# Fitting a nanobody to a CesT family chaperone

A helical surface that sets greasy side chains beside a glutamate and several polar groups poses an awkward problem. A binder has to cover the hydrophobic patch without leaving its polar neighbours stripped of water and short of partners. Here that surface belonged to a CesT family type III secretion system chaperone from Enterobacterales, and the binder was a 118-residue nanobody.

Target sequence: MMRSDKILKEFGNHIGVRNMIFDHQRSCSLMINKDNVIIINDIQDTSIMISCIIGPVSKQQISDSKTAMELLSMNMLFAAENGPYVGYEPNSSALVLSVTNNHEEMSPLIMESQISYLLQNKQHVTSTLAERGINLI

Starting nanobody: EVQLVESGGGLVQPGGSLRLSCAASDYLSSIFIVGWYRQAPGKGREFVAAIYSDGSTRYADSVKGRFTISRDNSKNTVYLQMNSLRAEDTAVYYCAAVKNRGSRKAYWGQGTQVTVSS

Modelled complex:
């Protein structure tokens, strides 16, 4: 059993979900509060990446330079805070907010705090884009 | 920086009770999560219970109904009341805290030994 498998199992016990396991792609998905998708990925048993799906974006929207510049600007602000990063997943056409942590010091308390942080920042990203006329649907 | 000091461990007979204390160096009201973990010899660290800044609690299945976590903000102390103790509860018990949402660091106490033996 890899260290990441133990961490995921411990996190499952912490939140009351029995037998949390990674799939064959080393990924595990959770639904929080009915409409927040959280994805946990094992990265070669060295790191755990936790991601929150912000929402779908059309290829037309993401090809727009205004949208791209806003996302790049947000990432500079996030970098200054040692925060998460915004990415675009082209296969699912979704914006994703992610944070990666070394698994050596990972614990269920840290995982829950990271998830809470991602959900808080998902709302911030959505609101900031909307303020600038970029509405995700 | 949060410093945590556990106390209240000891030797107890099966079926007995102990109350562990975790004193924090910072105001408990400013700490997002405080939890208890335990580690038996040759085993990994195991989640026991947690209490959140909003007062909600979580427990491992192995301790539900026997252990109760609580906090006293005026004393900056989190308690773990352990009832109906069993031999398998023998471990070093650690207090841990995560100060803020998004923190990548947890603070750990030095641990207190609990031994359940006749």
């Amino acid at each position: 059993m890899m260290r990441s498998d133990k961490i995921l199992k411990e996190f499952g016990n912490h939140i009351g979900v029995r037998n949390m396991i990674f799939d064959h792609q080393r990924s595990c998905s959770l639904m929080i509060n009915k409409d927040n998708v959280i994805i946990i990925n094992d990265i070669q048993d060295t790191s755990i990446m936790i991601s929150c799906i912000i929402g779908p974006v059309s290829k037309q929207q993401i090809s727009d330079s205004k949208t791209a510049m806003e996302l790049l600007s947000m990432n500079m602000l996030f970098a200054a805070e040692n925060g998460p990063y915004v990415g675009y997943e082209p296969n699912s056409s979704a914006l994703v907010l992610s944070v990666t942590n070394n698994h050596e010091e990972m614990s269920p308390l840290i995982m829950e705090s990271q998830i809470s942080y991602l959900l808080q920042n998902k709302q911030h990203v959505t609101s900031t884009l909307a303020e600038r006329g970029i509405n995700l649907i | 920086e949060v410093q945590l000091v556990e106390s209240g461990g000891g030797l107890v007979q099966p079926g007995g009770s102990l109350r562990l204390s975790c004193a924090a160096s910072d105001y408990l009201s400013s700490i997002f999560i405080v939890g208890w973990y335990r580690q038996a010899p040759g085993k990994g660290r195991e989640f026991v219970a947690a209490i959140y800044s909003d007062g909600s609690t979580r427990y491992a299945d192995s301790v539900k109904g026997r252990f109760t976590i609580s906090r006293d903000n005026s004393k900056n102390t989190v308690y773990l009341q352990m009832n109906s103790l069993r031999a398998e509860d023998t471990a070093v018990y650690y207090c841990a805290a995560v100060k803020n949402r998004g923190s990548r660091k947890a603070y750990w106490g030095q641990g207190t030994q609990v031994t359940v033996s006749s």

All structures and binding changes described here were computed, not measured. Numbering runs sequentially along each chain rather than following an antibody scheme.

## Y52R + S103A

In the starting nanobody, CDR2 residue Tyr52 hydrogen-bonded to target His14 and Glu112, while the backbone of CDR3 residue Ser103 bonded to target Ser113 and Gln114. Following Y52R + S103A, the binder was predicted to bind more tightly, and it became the current lead.

Arg52 formed a salt bridge with target Glu112, and Ala103 kept the backbone bond to Gln114. Charge pairing is a plausible explanation, although neither replacement was tried alone.

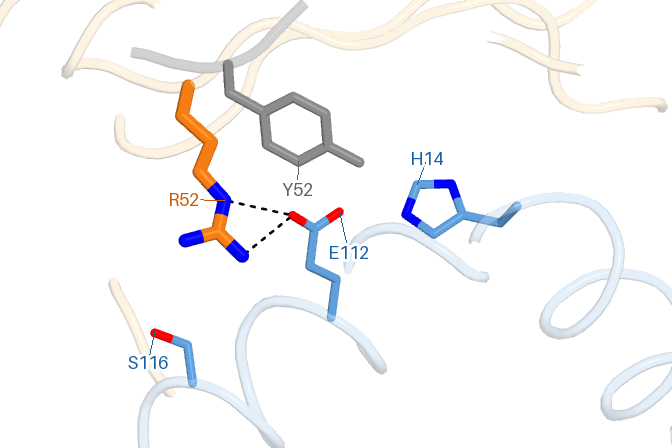
Y52R, with the old side chain in gray, the new one in orange, and target His14, Glu112 and Ser116 in blue. Here and below, any dashes link polar atoms that lie close in one sampled model; only those that persist from model to model count as bonds in the text.

## I33F + R52M

Ile33 in CDR1 rested against target Leu109, Glu112 and Ser113, while binder Arg52 paired with that glutamate. The computed verdict on I33F + R52M was greatly reduced binding. No reliable pose emerged, so crowding by the ring and loss of the charge are only possible causes.

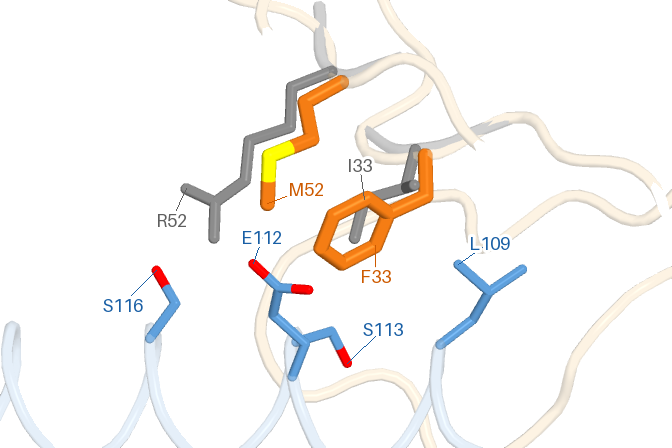
I33F + R52M beside target Leu109, Glu112, Ser113 and Ser116.

## R52K + N100Q

This variant altered the same salt-bridging arginine, along with CDR3 residue Asn100, which only grazed target Ser113. For predicted binding, R52K + N100Q was roughly neutral, and the current lead stayed. Lys52 preserved the bridge and Gln100 remained peripheral, suggesting that either positive side chain could serve at position 52.

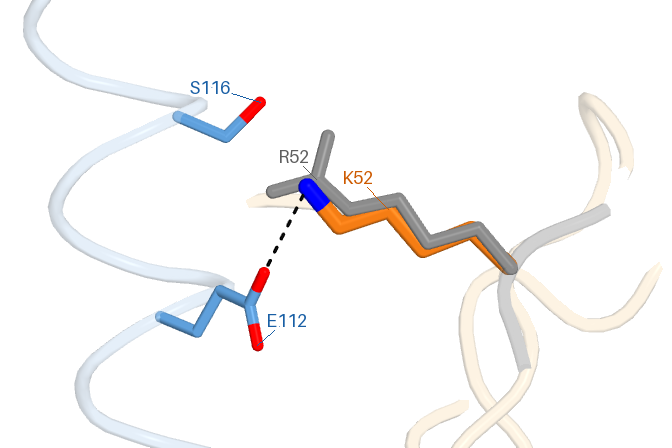
R52K with target Glu112 and Ser116.

## R104Y

Arg104 in CDR3 hydrogen-bonded to target Asn101. Following R104Y, the nanobody was expected to bind less tightly. It could not be placed with confidence, but a rigid ring may be a poor substitute for arginine's flexible reach and hydrogen-bond donors.

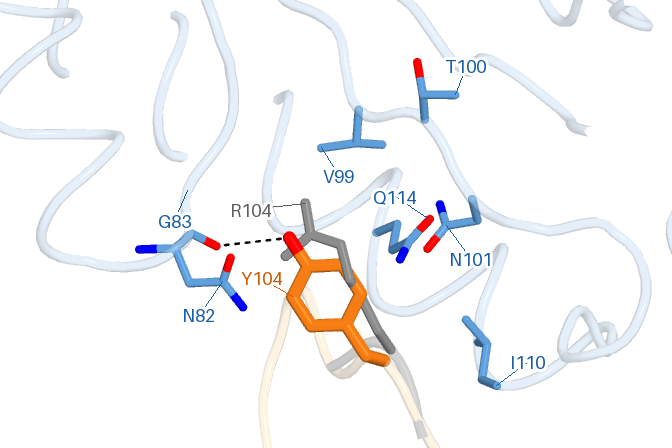
R104Y among target residues including Asn82, Thr100 and Asn101.

## A106D

Ala106 in CDR3 lay against target Ile110. The verdict on A106D was a large improvement in predicted binding, making this the current lead.

Asp106 kept that contact and added a hydrogen bond to target Ser107. Elsewhere, binder Tyr37 gained a bond to target His14, and the Ala103 backbone gained one to target Ser113. Ser107 sits just before a helix begins, generally a favorable place for a negative charge, which may explain why aspartate suited it.

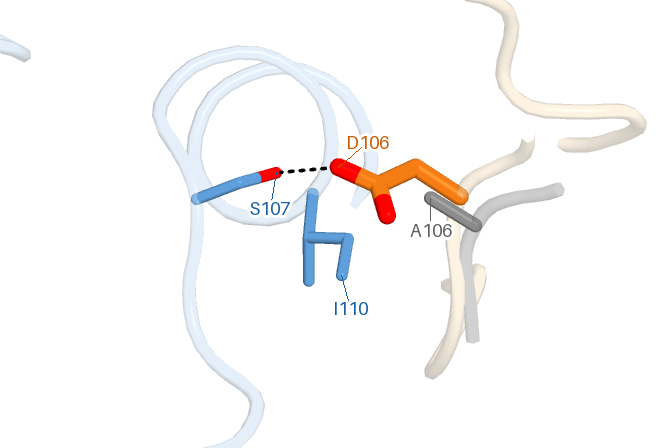
A106D beside target Ser107 and Ile110.

## A96V + N100S

CDR3 residues Ala96 and Asn100 only brushed target Leu109 and Ser113, respectively. For modelled binding, A96V + N100S was detrimental. Val96 met Leu109 more fully and Ser100 stayed marginal, but the binder's recently gained Tyr37 and Ala103 bonds disappeared. The branched valine may have nudged the surfaces out of alignment, though its effect was not isolated.

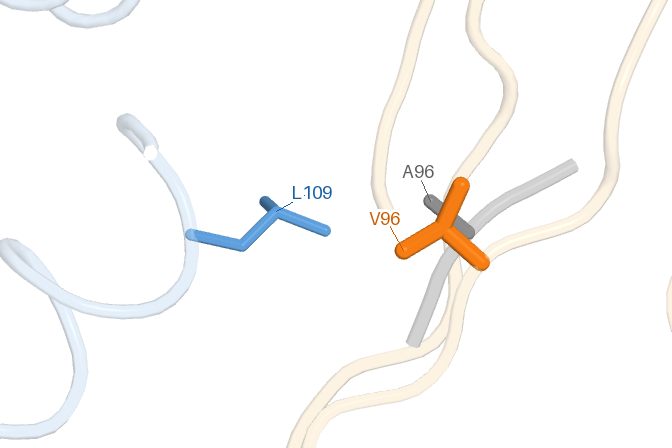
A96V next to target Leu109.

## G102M + R104Q

Gly102 in CDR3 shared a backbone-to-backbone hydrogen bond with target Ser113, while Arg104 bonded to target Asn101 and the Thr100 backbone. Following G102M + R104Q, predicted binding was far weaker.

Met102 spread across target Gly83, Pro84, Val99, Gln114 and Tyr117 without keeping the backbone bond, and Gln104 scarcely reached the target. The added packing apparently could not make up for the lost polar contacts.

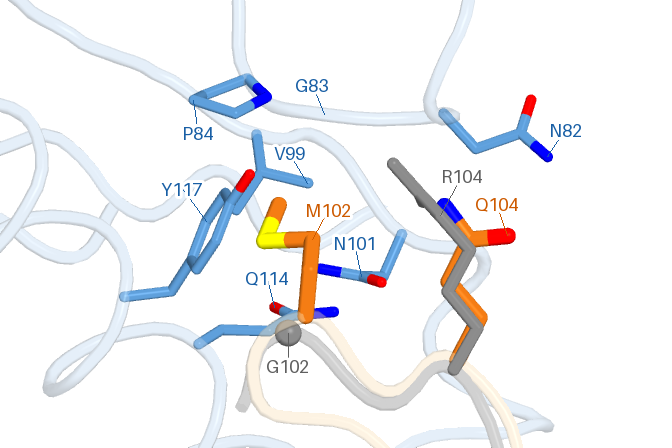
G102M + R104Q with target residues including Gly83, Pro84, Asn101 and Tyr117.

## R58Y

Arg58 in CDR2 leaned on target Ile15 and formed a salt bridge with Glu112. The computed verdict on R58Y was reduced binding. Tyr58 lay against target His14 and Glu112, hydrogen-bonding to the latter, while binder Arg52 lost its packing there. The ring may have fitted awkwardly, but the contacts alone do not settle the cause.

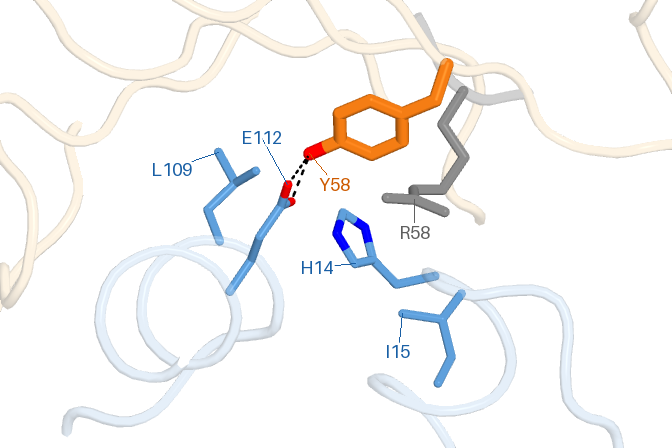
R58Y near target His14, Ile15, Leu109 and Glu112.

## V98L

Val98 in CDR3 sat against target Leu109 and Ile110. For predicted binding, V98L was severely detrimental. There was no trustworthy pose to inspect. Since leucine is also hydrophobic, its extra length or different branching was the likelier problem.

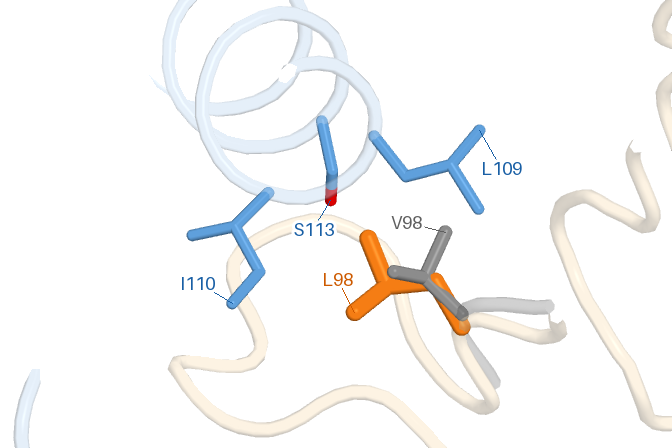
V98L with target Leu109, Ile110 and Ser113.

## V98Y

The same valine, on the same hydrophobic pair, was next exchanged for tyrosine. Following V98Y, the binder was expected to hold the target much less tightly. Its placement was again uncertain, consistent with limited room at this position.

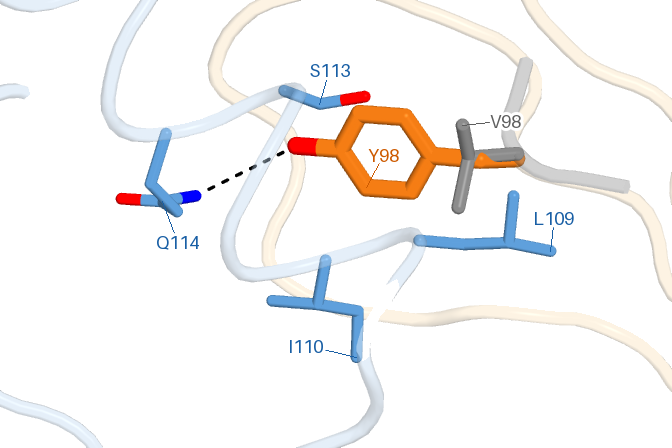
V98Y beside target Leu109, Ile110, Ser113 and Gln114.

## G102S + R104E

Binder Gly102 still bonded to target Ser113, and Arg104 to target Thr100 and Asn101. The verdict on G102S + R104E was sharply reduced binding in the prediction. No dependable complex emerged. Serine may have restricted the loop's shape, and glutamate cannot donate hydrogen bonds as arginine does, so either could have contributed.

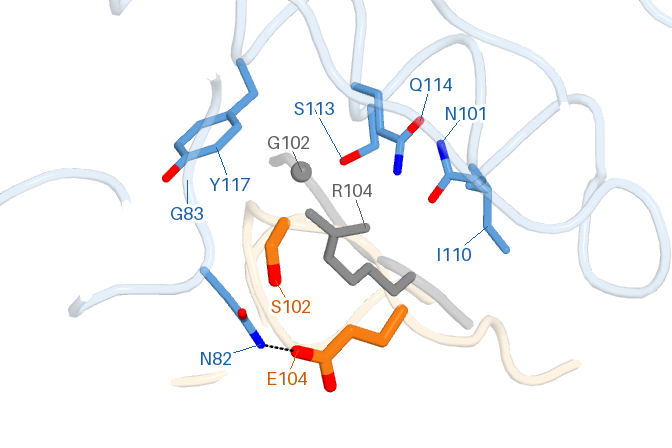
G102S + R104E among target residues including Asn82, Asn101 and Ser113.

## R104G

This replacement removed the binder side chain that reached target Thr100 and Asn101. For computed binding, R104G was highly detrimental. Gly104 made only glancing contact, and the loop's backbone bonds shifted: binder Ala103 lost its hold on target Ser113 and Gln114, while binder Asn100 and Gly102 gained bonds to Ser113. Arginine probably helped position the loop as well as gripping the target.

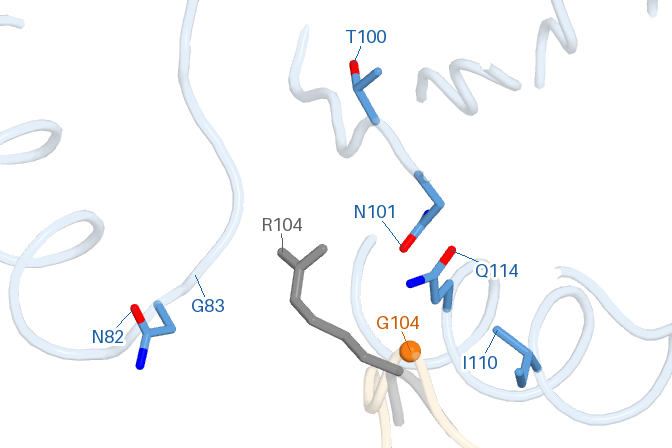
R104G with target residues including Thr100, Asn101 and Gln114.

## I33M + R58N

Binder Ile33 touched target Leu109 and Glu112, while Arg58 contacted target Ile15 and paired with Glu112. Following I33M + R58N, predicted binding was tighter, and both replacements joined the current lead.

Met33 kept isoleucine's partners, and Asn58 hydrogen-bonded to the backbone of target His14. A salt bridge from position 58 was evidently dispensable in this combination. Methionine's flexibility, the new bond, or both could account for the gain.

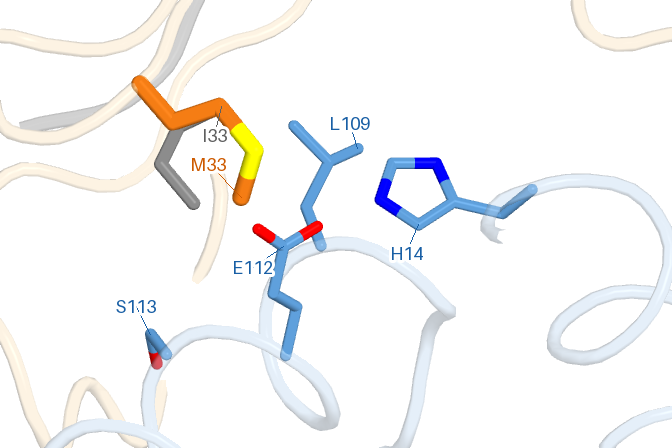
I33M near target His14, Leu109, Glu112 and Ser113.

## F32Q + V98F

Phe32 in CDR1 covered target Ser113, and binder Val98 still met target Leu109 and Ile110. The modelled verdict on F32Q + V98F was reduced binding. Gln32 found no stable partner, while Phe98 contacted target Leu109, Glu112 and Ser113 but left Ile110. Binder Met33 also lost touch with Glu112. Removing one ring or accommodating the other may have disturbed the fit.

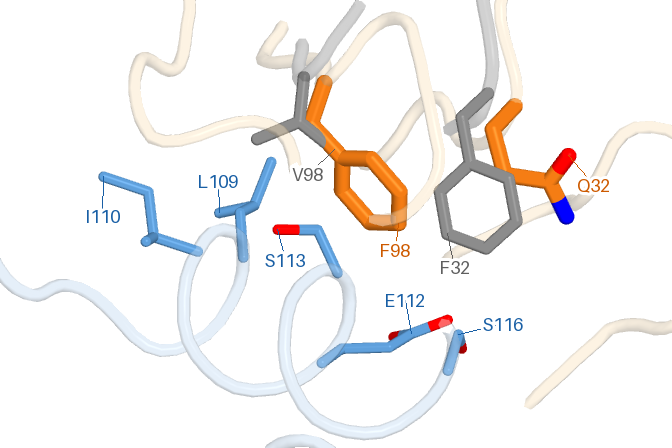
F32Q + V98F with target residues including Leu109, Ile110 and Ser113.

## R101F

Arg101 in CDR3 lay along target Ser116 and Tyr117, hydrogen-bonding to the serine. For predicted binding, R101F was strongly detrimental. Phe101 touched both residues and also target Gln120, but made no hydrogen bond. This stretch of helix seemed to need a polar or charged tip more than additional hydrophobic cover.

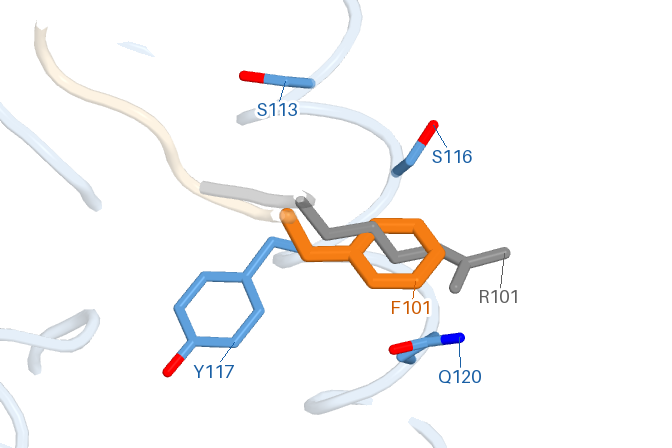
R101F beside target Ser113, Ser116, Tyr117 and Gln120.

## G35A

Gly35 in CDR1 hardly reached target Leu109. Following G35A, the nanobody was predicted to bind more tightly and became the current lead. The new methyl group settled against Leu109, as did binder Ala96. It probably filled a small gap without crowding its neighbours.

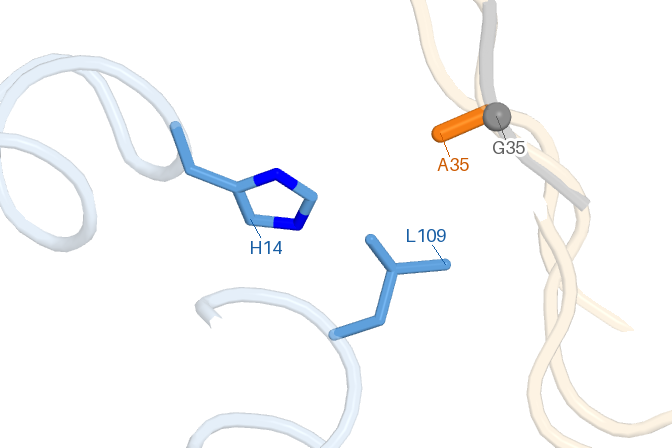
G35A with target His14 and Leu109.

## R104F + K105T

Binder Arg104 retained its bonds to target Thr100 and Asn101, while its CDR3 neighbour Lys105 skimmed target Ile110. The computed verdict on R104F + K105T was much weaker binding. The pose was unresolved. Losing arginine's bonds would fit the other results at position 104, although Thr105 may have contributed.

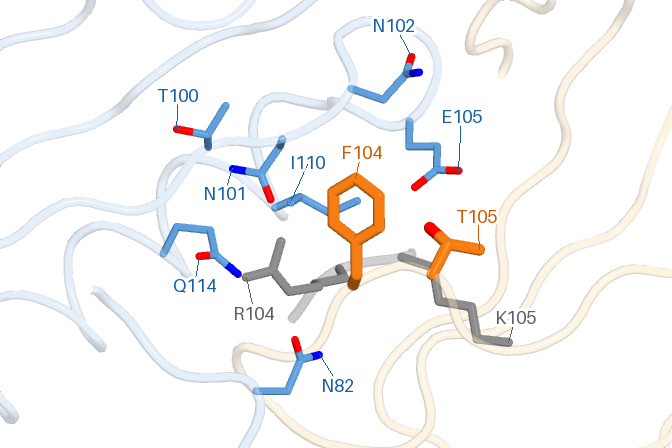
R104F + K105T among target residues including Thr100, Asn101, Glu105 and Ile110.

## The resulting design

The best design combined I33M + G35A + Y52R + R58N + S103A + A106D. Its interface was confidently modelled, and its predicted binding was far better than the starting nanobody's.

Final sequence: EVQLVESGGGLVQPGGSLRLSCAASDYLSSIFMVAWYRQAPGKGREFVAAIRSDGSTNYADSVKGRFTISRDNSKNTVYLQMNSLRAEDTAVYYCAAVKNRGARKDYWGQGTQVTVSS

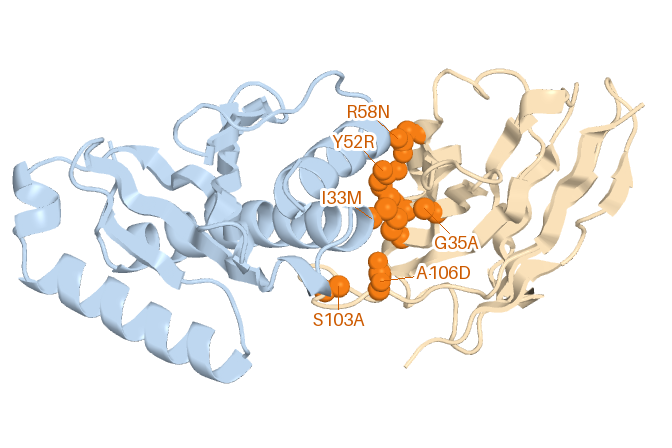
The final complex, with the target in pale blue, the binder in pale orange, and side chains that differ from the start as orange spheres.

## What this target wants

The predictions favored closely fitted hydrophobic cover for target Leu109 and Ile110, supplied by binder Met33, Ala35, Ala96 and Val98. A methyl group helped at position 35, but every variant that enlarged Ala96 or Val98 fared worse.

Around that patch, they favored matched polar partners: arginine or lysine at binder position 52 for target Glu112, aspartate at 106 for target Ser107, and arginines at 101 and 104 for target Ser116 and Thr100/Asn101, respectively. Binder Asn58, introduced together with Met33, joined framework Tyr37 and Phe47 around target His14. Small residues at binder positions 102 and 103 accompanied backbone bonding to target Ser113 and Gln114.

The predictions argued against replacing Arg104, adding bulk at position 98, or putting aromatic rings at 58 and 101. Extra contact did not reliably improve modelled binding when it came at the cost of a well-placed hydrogen bond.